Designing a minibinder against the pyrophosphatase MutT

The target is the 8-oxo-dGTP pyrophosphatase MutT, a NUDIX family enzyme from Pseudonocardiaceae.

Target sequence: MERIVDLDAAAGEIHARRAVWEAAGFTVGPVTWRDHAENWPQHLITERTAVFDPDSVGVRVDHGDCCVAYVVLFRGGWADVDVIDPHTEEVHEVDGSGITSVEAFGKLLDQVTARLLGGS

Starting binder sequence: RVVLSYEERRELYRRAFAEAFVRALLAEGFSPEEAEEILQQYLASYGHSFSDPENIELPVKVAILRWRRAQ

The predicted pose of the binder on its target:
Amino acid sequence: MERIVDLDAAAGEIHARRAVWEAAGFTVGPVTWRDHAENWPQHLITERTAVFDPDSVGVRVDHGDCCVAYVVLFRGGWADVDVIDPHTEEVHEVDGSGITSVEAFGKLLDQVTARLLGGS
Amino acid sequence: RVVLSYEERRELYRRAFAEAFVRALLAEGFSPEEAEEILQQYLASYGHSFSDPENIELPVKVAILRWRRAQ
């Protein structure tokens, strides 16, 4: 499978935003990975050194004990994204298609950040 | 060792997601018919994306909220 986006660089975009999320009162999970070299079913791995050939990178954000954002970027340039407003439970649609650069992933995370911080 | 194609991996993710999603809805007390309807409504919103089988909690919450508003 072709490597469209650099997942290690993408993890850097997640790390860059952890402090903002934590300062806003969210609990931020560890960066998670999938390994393309594993046979199905592939599981989430938290130690980058245990991953031979990254297939996905992701993060979970909680408010209290409840998940409010979940983001996974696959190396093929697509993301699975869900986010809700932590106070109103308003559902926000975020388009995860066409994430073919680290910059595009950063913009996706900024949309998620805006939804988490911008409660209505 | 069999190397899965991109499309085969995508299909396995979708199937695993659907199974976990329905299981979570049944645990919430929905009938099998309701659970399938809720799943199809959710997938219609995200049908162009991969669905991550490790991300069930939030999608199920989203799907229930949307389904109840449509009732």

All structures and binding effects described here are computed rather than measured.

The first variant puts V22R and F50R on the binder, and predicted binding stays flat. Position 22 makes no lasting contact either way. F50 lies against the target's W78, whereas R50 rests on target D80, hydrogen-bonds to the V81 backbone and forms a salt bridge with D82. Aromatic packing may simply have been traded for polar contacts of similar worth. The starting sequence remains the working design.

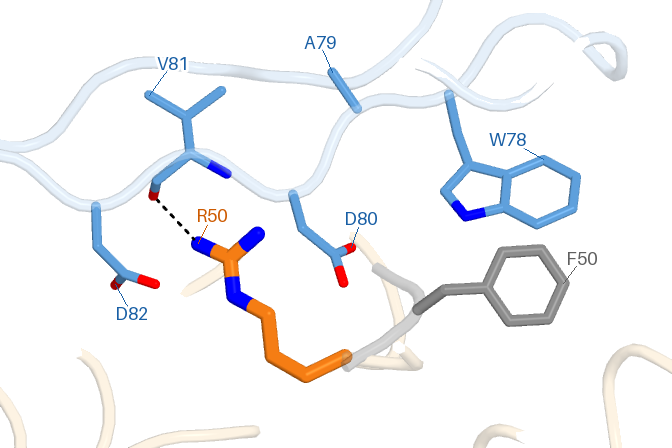
F50R near target W78, D80, V81 and D82, with the old side chain in gray, the new one in orange and target residues in blue. Throughout, dashed lines are the polar contacts of just the one model drawn; the discussion ignores those that don't recur across predictions.

The variant with A16G and E54M is expected to bind on par with the working design and is set aside. Glycine lacks the methyl group that touched target W40. Methionine leans on target L44 just as glutamate did, which suggests that position 54 can do without its charge.

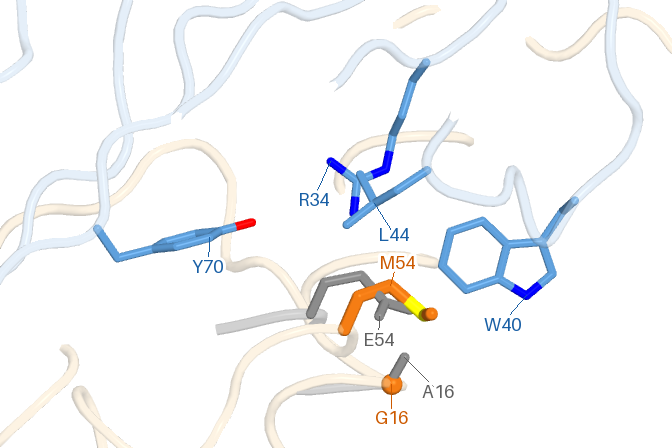
E54M and A16G, with target R34, W40, L44 and Y70.

When R9E and N55S are modeled, the complex is essentially unaffected, and neither is kept. Binder R9 touches target H36, hydrogen-bonds to Q42 and pairs with D55. Glutamate gives these up, touching target M1 and putting a like charge near D55. Meanwhile, the serine hydrogen-bonds to target Y70 where the asparagine bonded to D82. The contacts do not explain why reversing a charge costs so little.

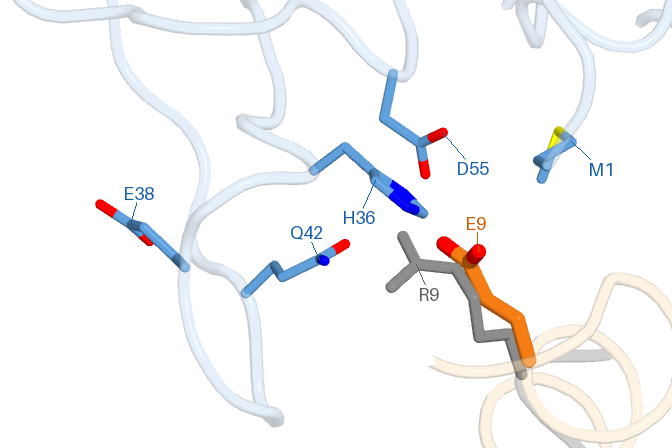
R9E, with target M1, H36, Q42 and D55.

For L12I with D52R, the computed effect on binding is about nil, so the working design stands. Isoleucine preserves the hydrophobic contact with target W40. Binder D52 has a salt bridge to target R34 and hydrogen bonds to Y70 and D80, all lost when arginine brings its positive charge beside R34. A new hydrogen bond from binder Y46 to target D82 may partly compensate.

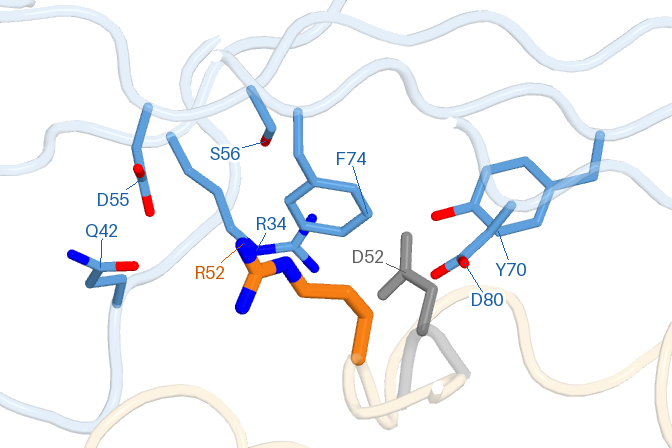
D52R, with target R34, Y70 and D80.

Against the working design, L58R with K61I is predicted to lose on binding and is dropped. Binder L58 nestles among target C67, V68, A69, D82 and I84, while binder K61 touches target I84 and forms a salt bridge with E89. The variant cannot be placed reliably on the target. Pushing a charge into a largely hydrophobic patch is a plausible cause, though removing the lysine could also matter.

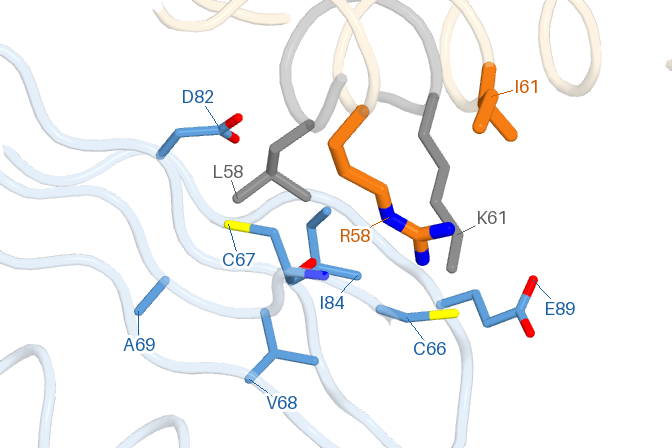
L58R and K61I, with target C67, V68, A69, I84 and E89.

In the predictions, Y13F with E57P appears neutral, and it is not carried forward. Phenylalanine still lies against target R34 and W40 but has no hydroxyl to bond with Q42. Proline gives up the salt bridge from binder E57 to target R60. Neither polar contact looks essential here.

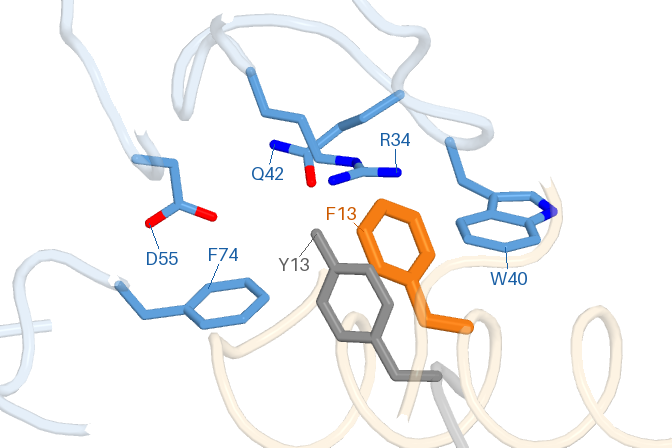
Y13F, with target R34, W40, Q42 and F74.

With A16S and Y42F on the binder, predicted binding is flat and the working design is unchanged. Serine is small enough to sit against target W40 as alanine does. Removing the hydroxyl of binder Y42 ends its hydrogen bond to target D82, apparently at little cost.

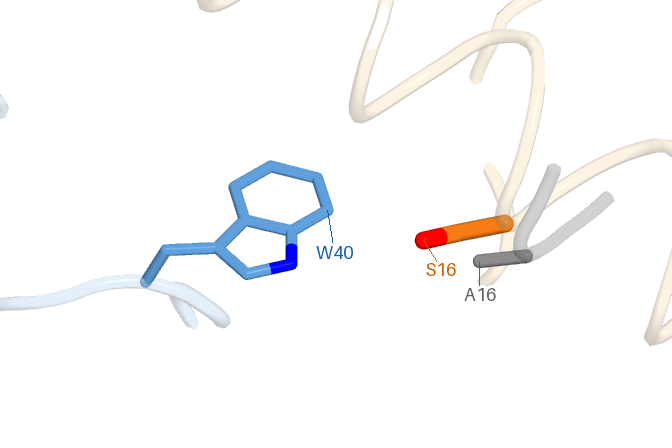
A16S beside target W40.

The Y42H and R66N variant is expected to bind about as well as the working design, which stays in place. Histidine also fails to keep the bond from position 42 to target D82. Binder R66 only grazes target E93, so the shorter asparagine has little to lose.

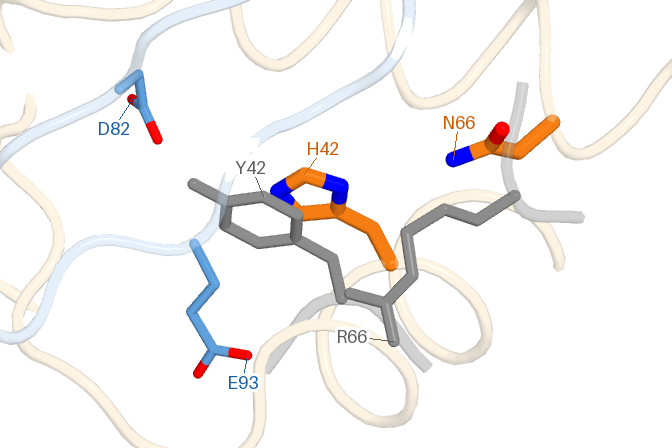
R66N and Y42H, with target D82 and E93.

When P59I and R66E are modeled, the complex is destabilized, and both are discarded. Binder P59 rests on target D82, but the variant has no dependable pose from which to read new contacts. Isoleucine might disturb the early part of the third helix, or glutamate might be repelled by target E93. Repulsion would fit the earlier tolerance of uncharged asparagine at 66.

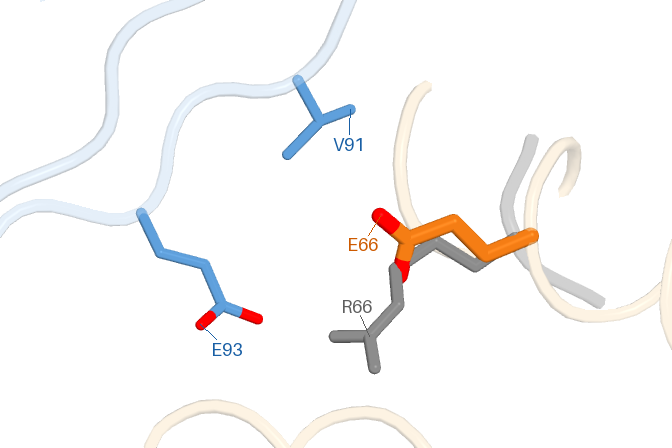
R66E laid onto the earlier design's pose, with target V91 and E93.

For Y46H with F50A, the computed effect on binding is favorable. Neither new side chain does much directly: histidine brushes target D82, and alanine brushes D80, giving up the phenylalanine's contact with target W78. The gains come elsewhere. Binder S49 settles against target D80 and hydrogen-bonds to the V81 backbone, and binder Y13 bonds to target D55. Smaller side chains may let this loop fit more closely. Both substitutions enter the working design.

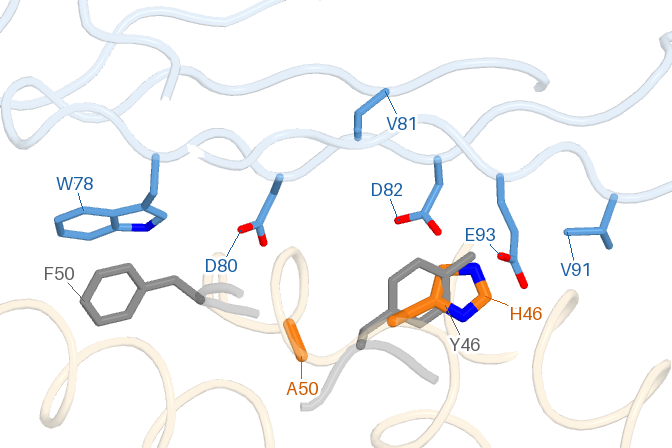
Y46H and F50A, with target W78, D80, V81 and D82.

Against this new working design, L4M with R10Q likely ties on predicted binding and is left out. Either residue at position 4 only skims target M1. Glutamine at 10 lies against target W78 as arginine does, so that contact seems not to need a charge.

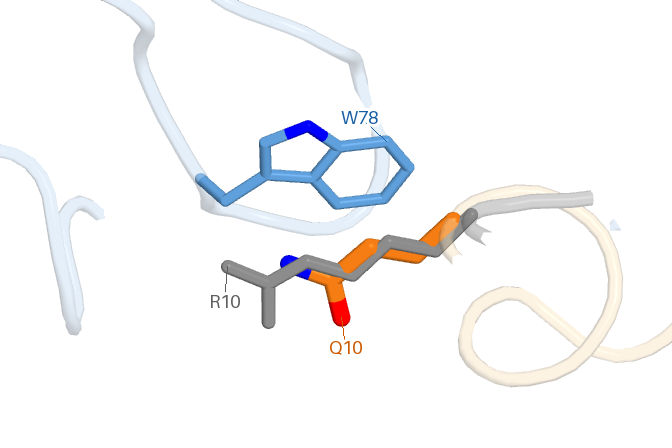
R10Q beside target W78.

As modeled, Y6Q with L58V appears neutral and is not adopted. Binder Y6 covers target M1, G76 and W78, while glutamine keeps only G76. Valine at 58 loses target V68 and A69 but holds on to C67, D82 and I84. The patch seems to accept a smaller hydrophobic residue, in contrast to the variant that put arginine there.

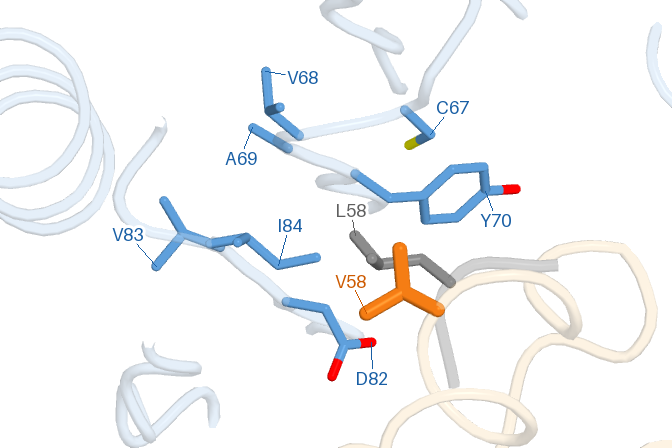
L58V, with target C67, V68, A69, D82 and I84.

With E57R and L65F on the binder, predicted binding goes down, and the pair is rejected. Binder E57 pairs with target R60, and binder L65 has only a glancing contact with target E89. The variant's placement is uncertain. Since losing that salt bridge was tolerated with proline, the trouble may be repulsion between two arginines, or else the added bulk at 65.

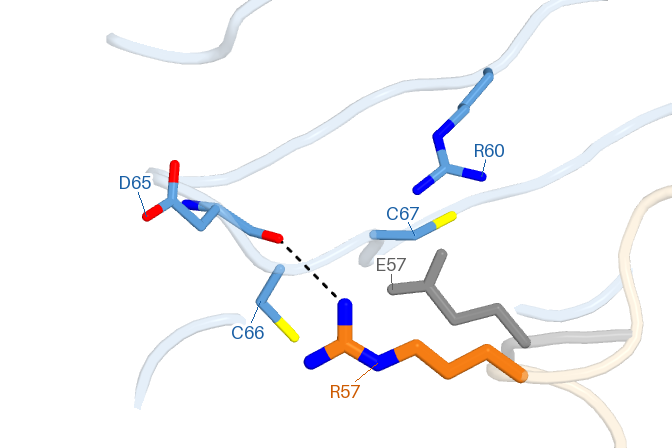
E57R, with target R60, D65 and C67.

The H46F and E54Y variant is expected to bind more weakly than the working design and goes no further. Phenylalanine lies against target E93, and tyrosine at 54 leaves target L44 for Q42. Losing L44, which the tolerated methionine kept, may hurt. So may placing a ring that cannot form ordinary hydrogen bonds against an acidic surface.

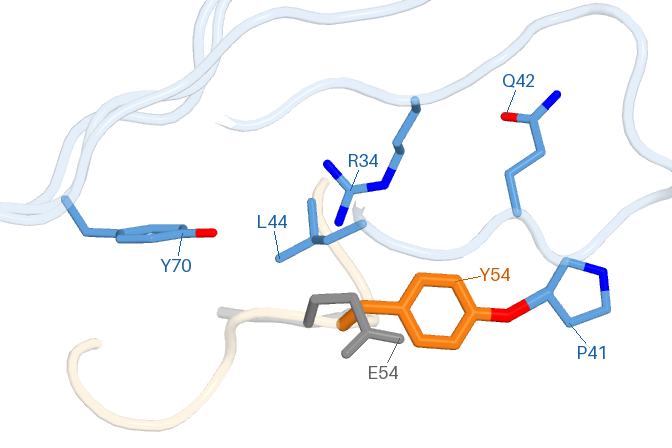
E54Y, with target Q42 and L44.

When Y6R and V62G are modeled, the complex is greatly stabilized, and both join the working design. Arginine keeps the tyrosine's contacts with target M1, G76 and W78 and adds a hydrogen bond to the G76 backbone. Its long stem can pack while its tip donates to a carbonyl. Glycine at 62 largely lets go of target V91, and binder H46 now bonds to that residue's backbone and touches target E93, perhaps because there is more room. Either substitution could account for the gain.

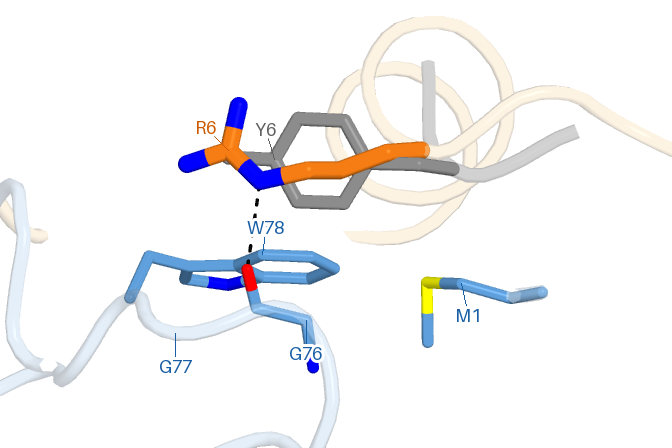
Y6R, with target M1, G76 and W78.

For R10L with G47N, the computed effect on binding is negligible, and neither is retained. Leucine is another side chain able to lie against target W78. Position 47 hydrogen-bonds to target E93 through its backbone, which asparagine can do as well as glycine.

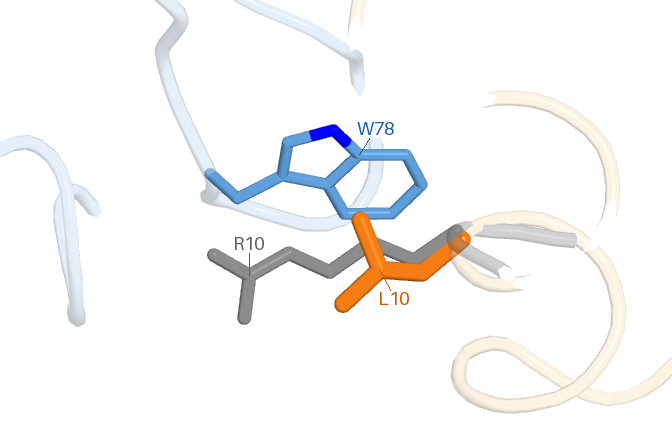
R10L beside target W78.

Against the working design, G47P with N55G is predicted to win on binding by a wide margin, and both are carried forward. Proline, which has no backbone NH, loses the bond to target E93. Glycine loses the asparagine's bond to target D82 and most of its contact with Y70. In exchange, binder H48, L58 and P59 gain contacts with target S97, I84 and D82, respectively. That trade alone hardly explains so large a gain. A stiffer backbone at 47 and a freer one at 55 may seat the loop and third helix better.

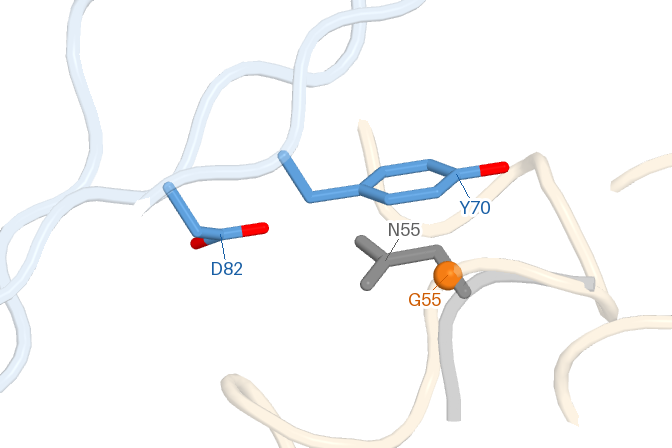
N55G, with target Y70 and D82.

In the predictions, P53Q with E54D appears to compromise binding severely, so the working design holds. Position 53 swaps a faint contact with target R34 for one with P41. Aspartate keeps target L44 and even gains a salt bridge to R34, so the contacts do not account for the loss. The proline may have been holding the loop in shape.

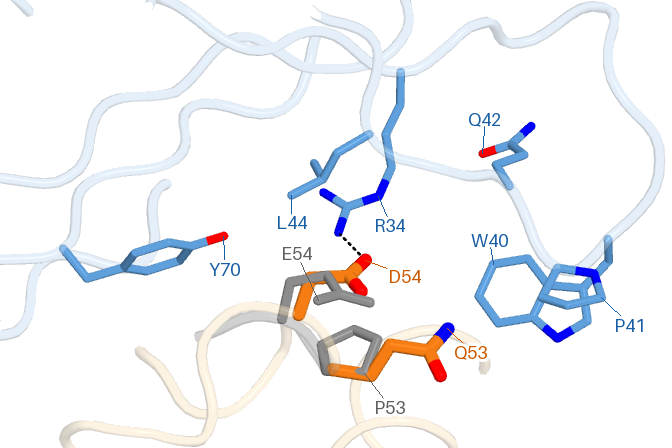
E54D and P53Q, with target R34, P41 and L44.

With R6E and A50I on the binder, predicted binding falls sharply, and neither is kept. Glutamate scarcely reaches target M1, G76 and W78, and it cannot donate the arginine's hydrogen bond. Isoleucine lies against target W78, as F50 once did, while binder S51 loses its hydrogen bond to that tryptophan. Both the weakened contact at 6 and renewed hydrophobic bulk at 50 could contribute.

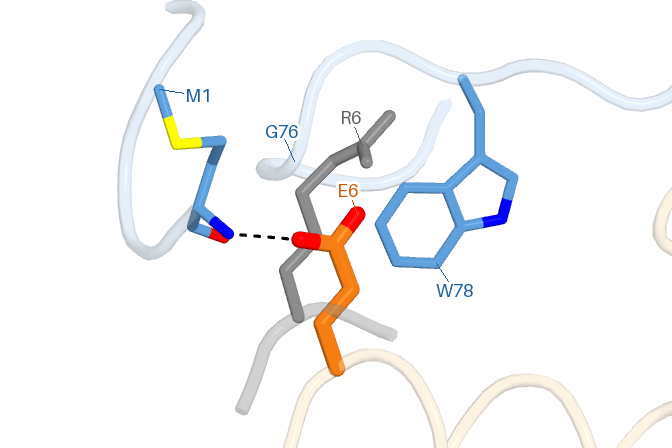
R6E, with target M1, G76 and W78.

The best design overall carries Y6R, Y46H, G47P, F50A, N55G and V62G. It is predicted to bind far better than the starting design, and its interface is modeled with confidence.

Final binder sequence: RVVLSREERRELYRRAFAEAFVRALLAEGFSPEEAEEILQQYLASHPHSASDPEGIELPVKGAILRWRRAQ

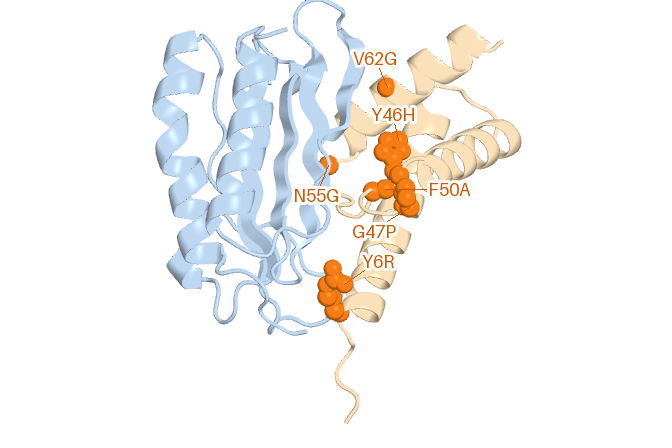
The whole final complex, with the target in pale blue, the binder in pale orange and side chains that differ from the start as orange spheres.

The predictions favor a binder that grips this target in three regions, although every substitution was tested with a partner, so preferences at single positions are inferences. On the first helix, they favor arginine at 6, lying over target M1 and W78 and bonding to the G76 backbone. Position 10 can meet W78 with arginine, glutamine or leucine. A hydrophobic residue at 12 and an aromatic ring at 13 cover target W40.

In the binder's long loop, shape seems to count for more than any one salt bridge. The favored combination is histidine at 46, proline at 47 and 53, alanine at 50 and glycine at 55. With these in place, binder residues 50 to 52 hydrogen-bond to target D80 through their backbones, and binder S51 bonds to target W78. At 54, a flexible side chain such as glutamate or methionine suits target L44.

On the third helix, the predictions favor leucine or valine at 58 for the patch around target C67 and I84, proline at 59 against target D82, lysine at 61 beside I84, and glycine at 62. They argue against arginine at 57 or 58, glutamate at 6 or 66, bulky hydrophobic residues at 46 or 50, and tyrosine or aspartate at 54. Isoleucine at 59 or 61, glutamine at 53 and phenylalanine at 65 also call for caution, since each appears only in a variant with weaker predicted binding.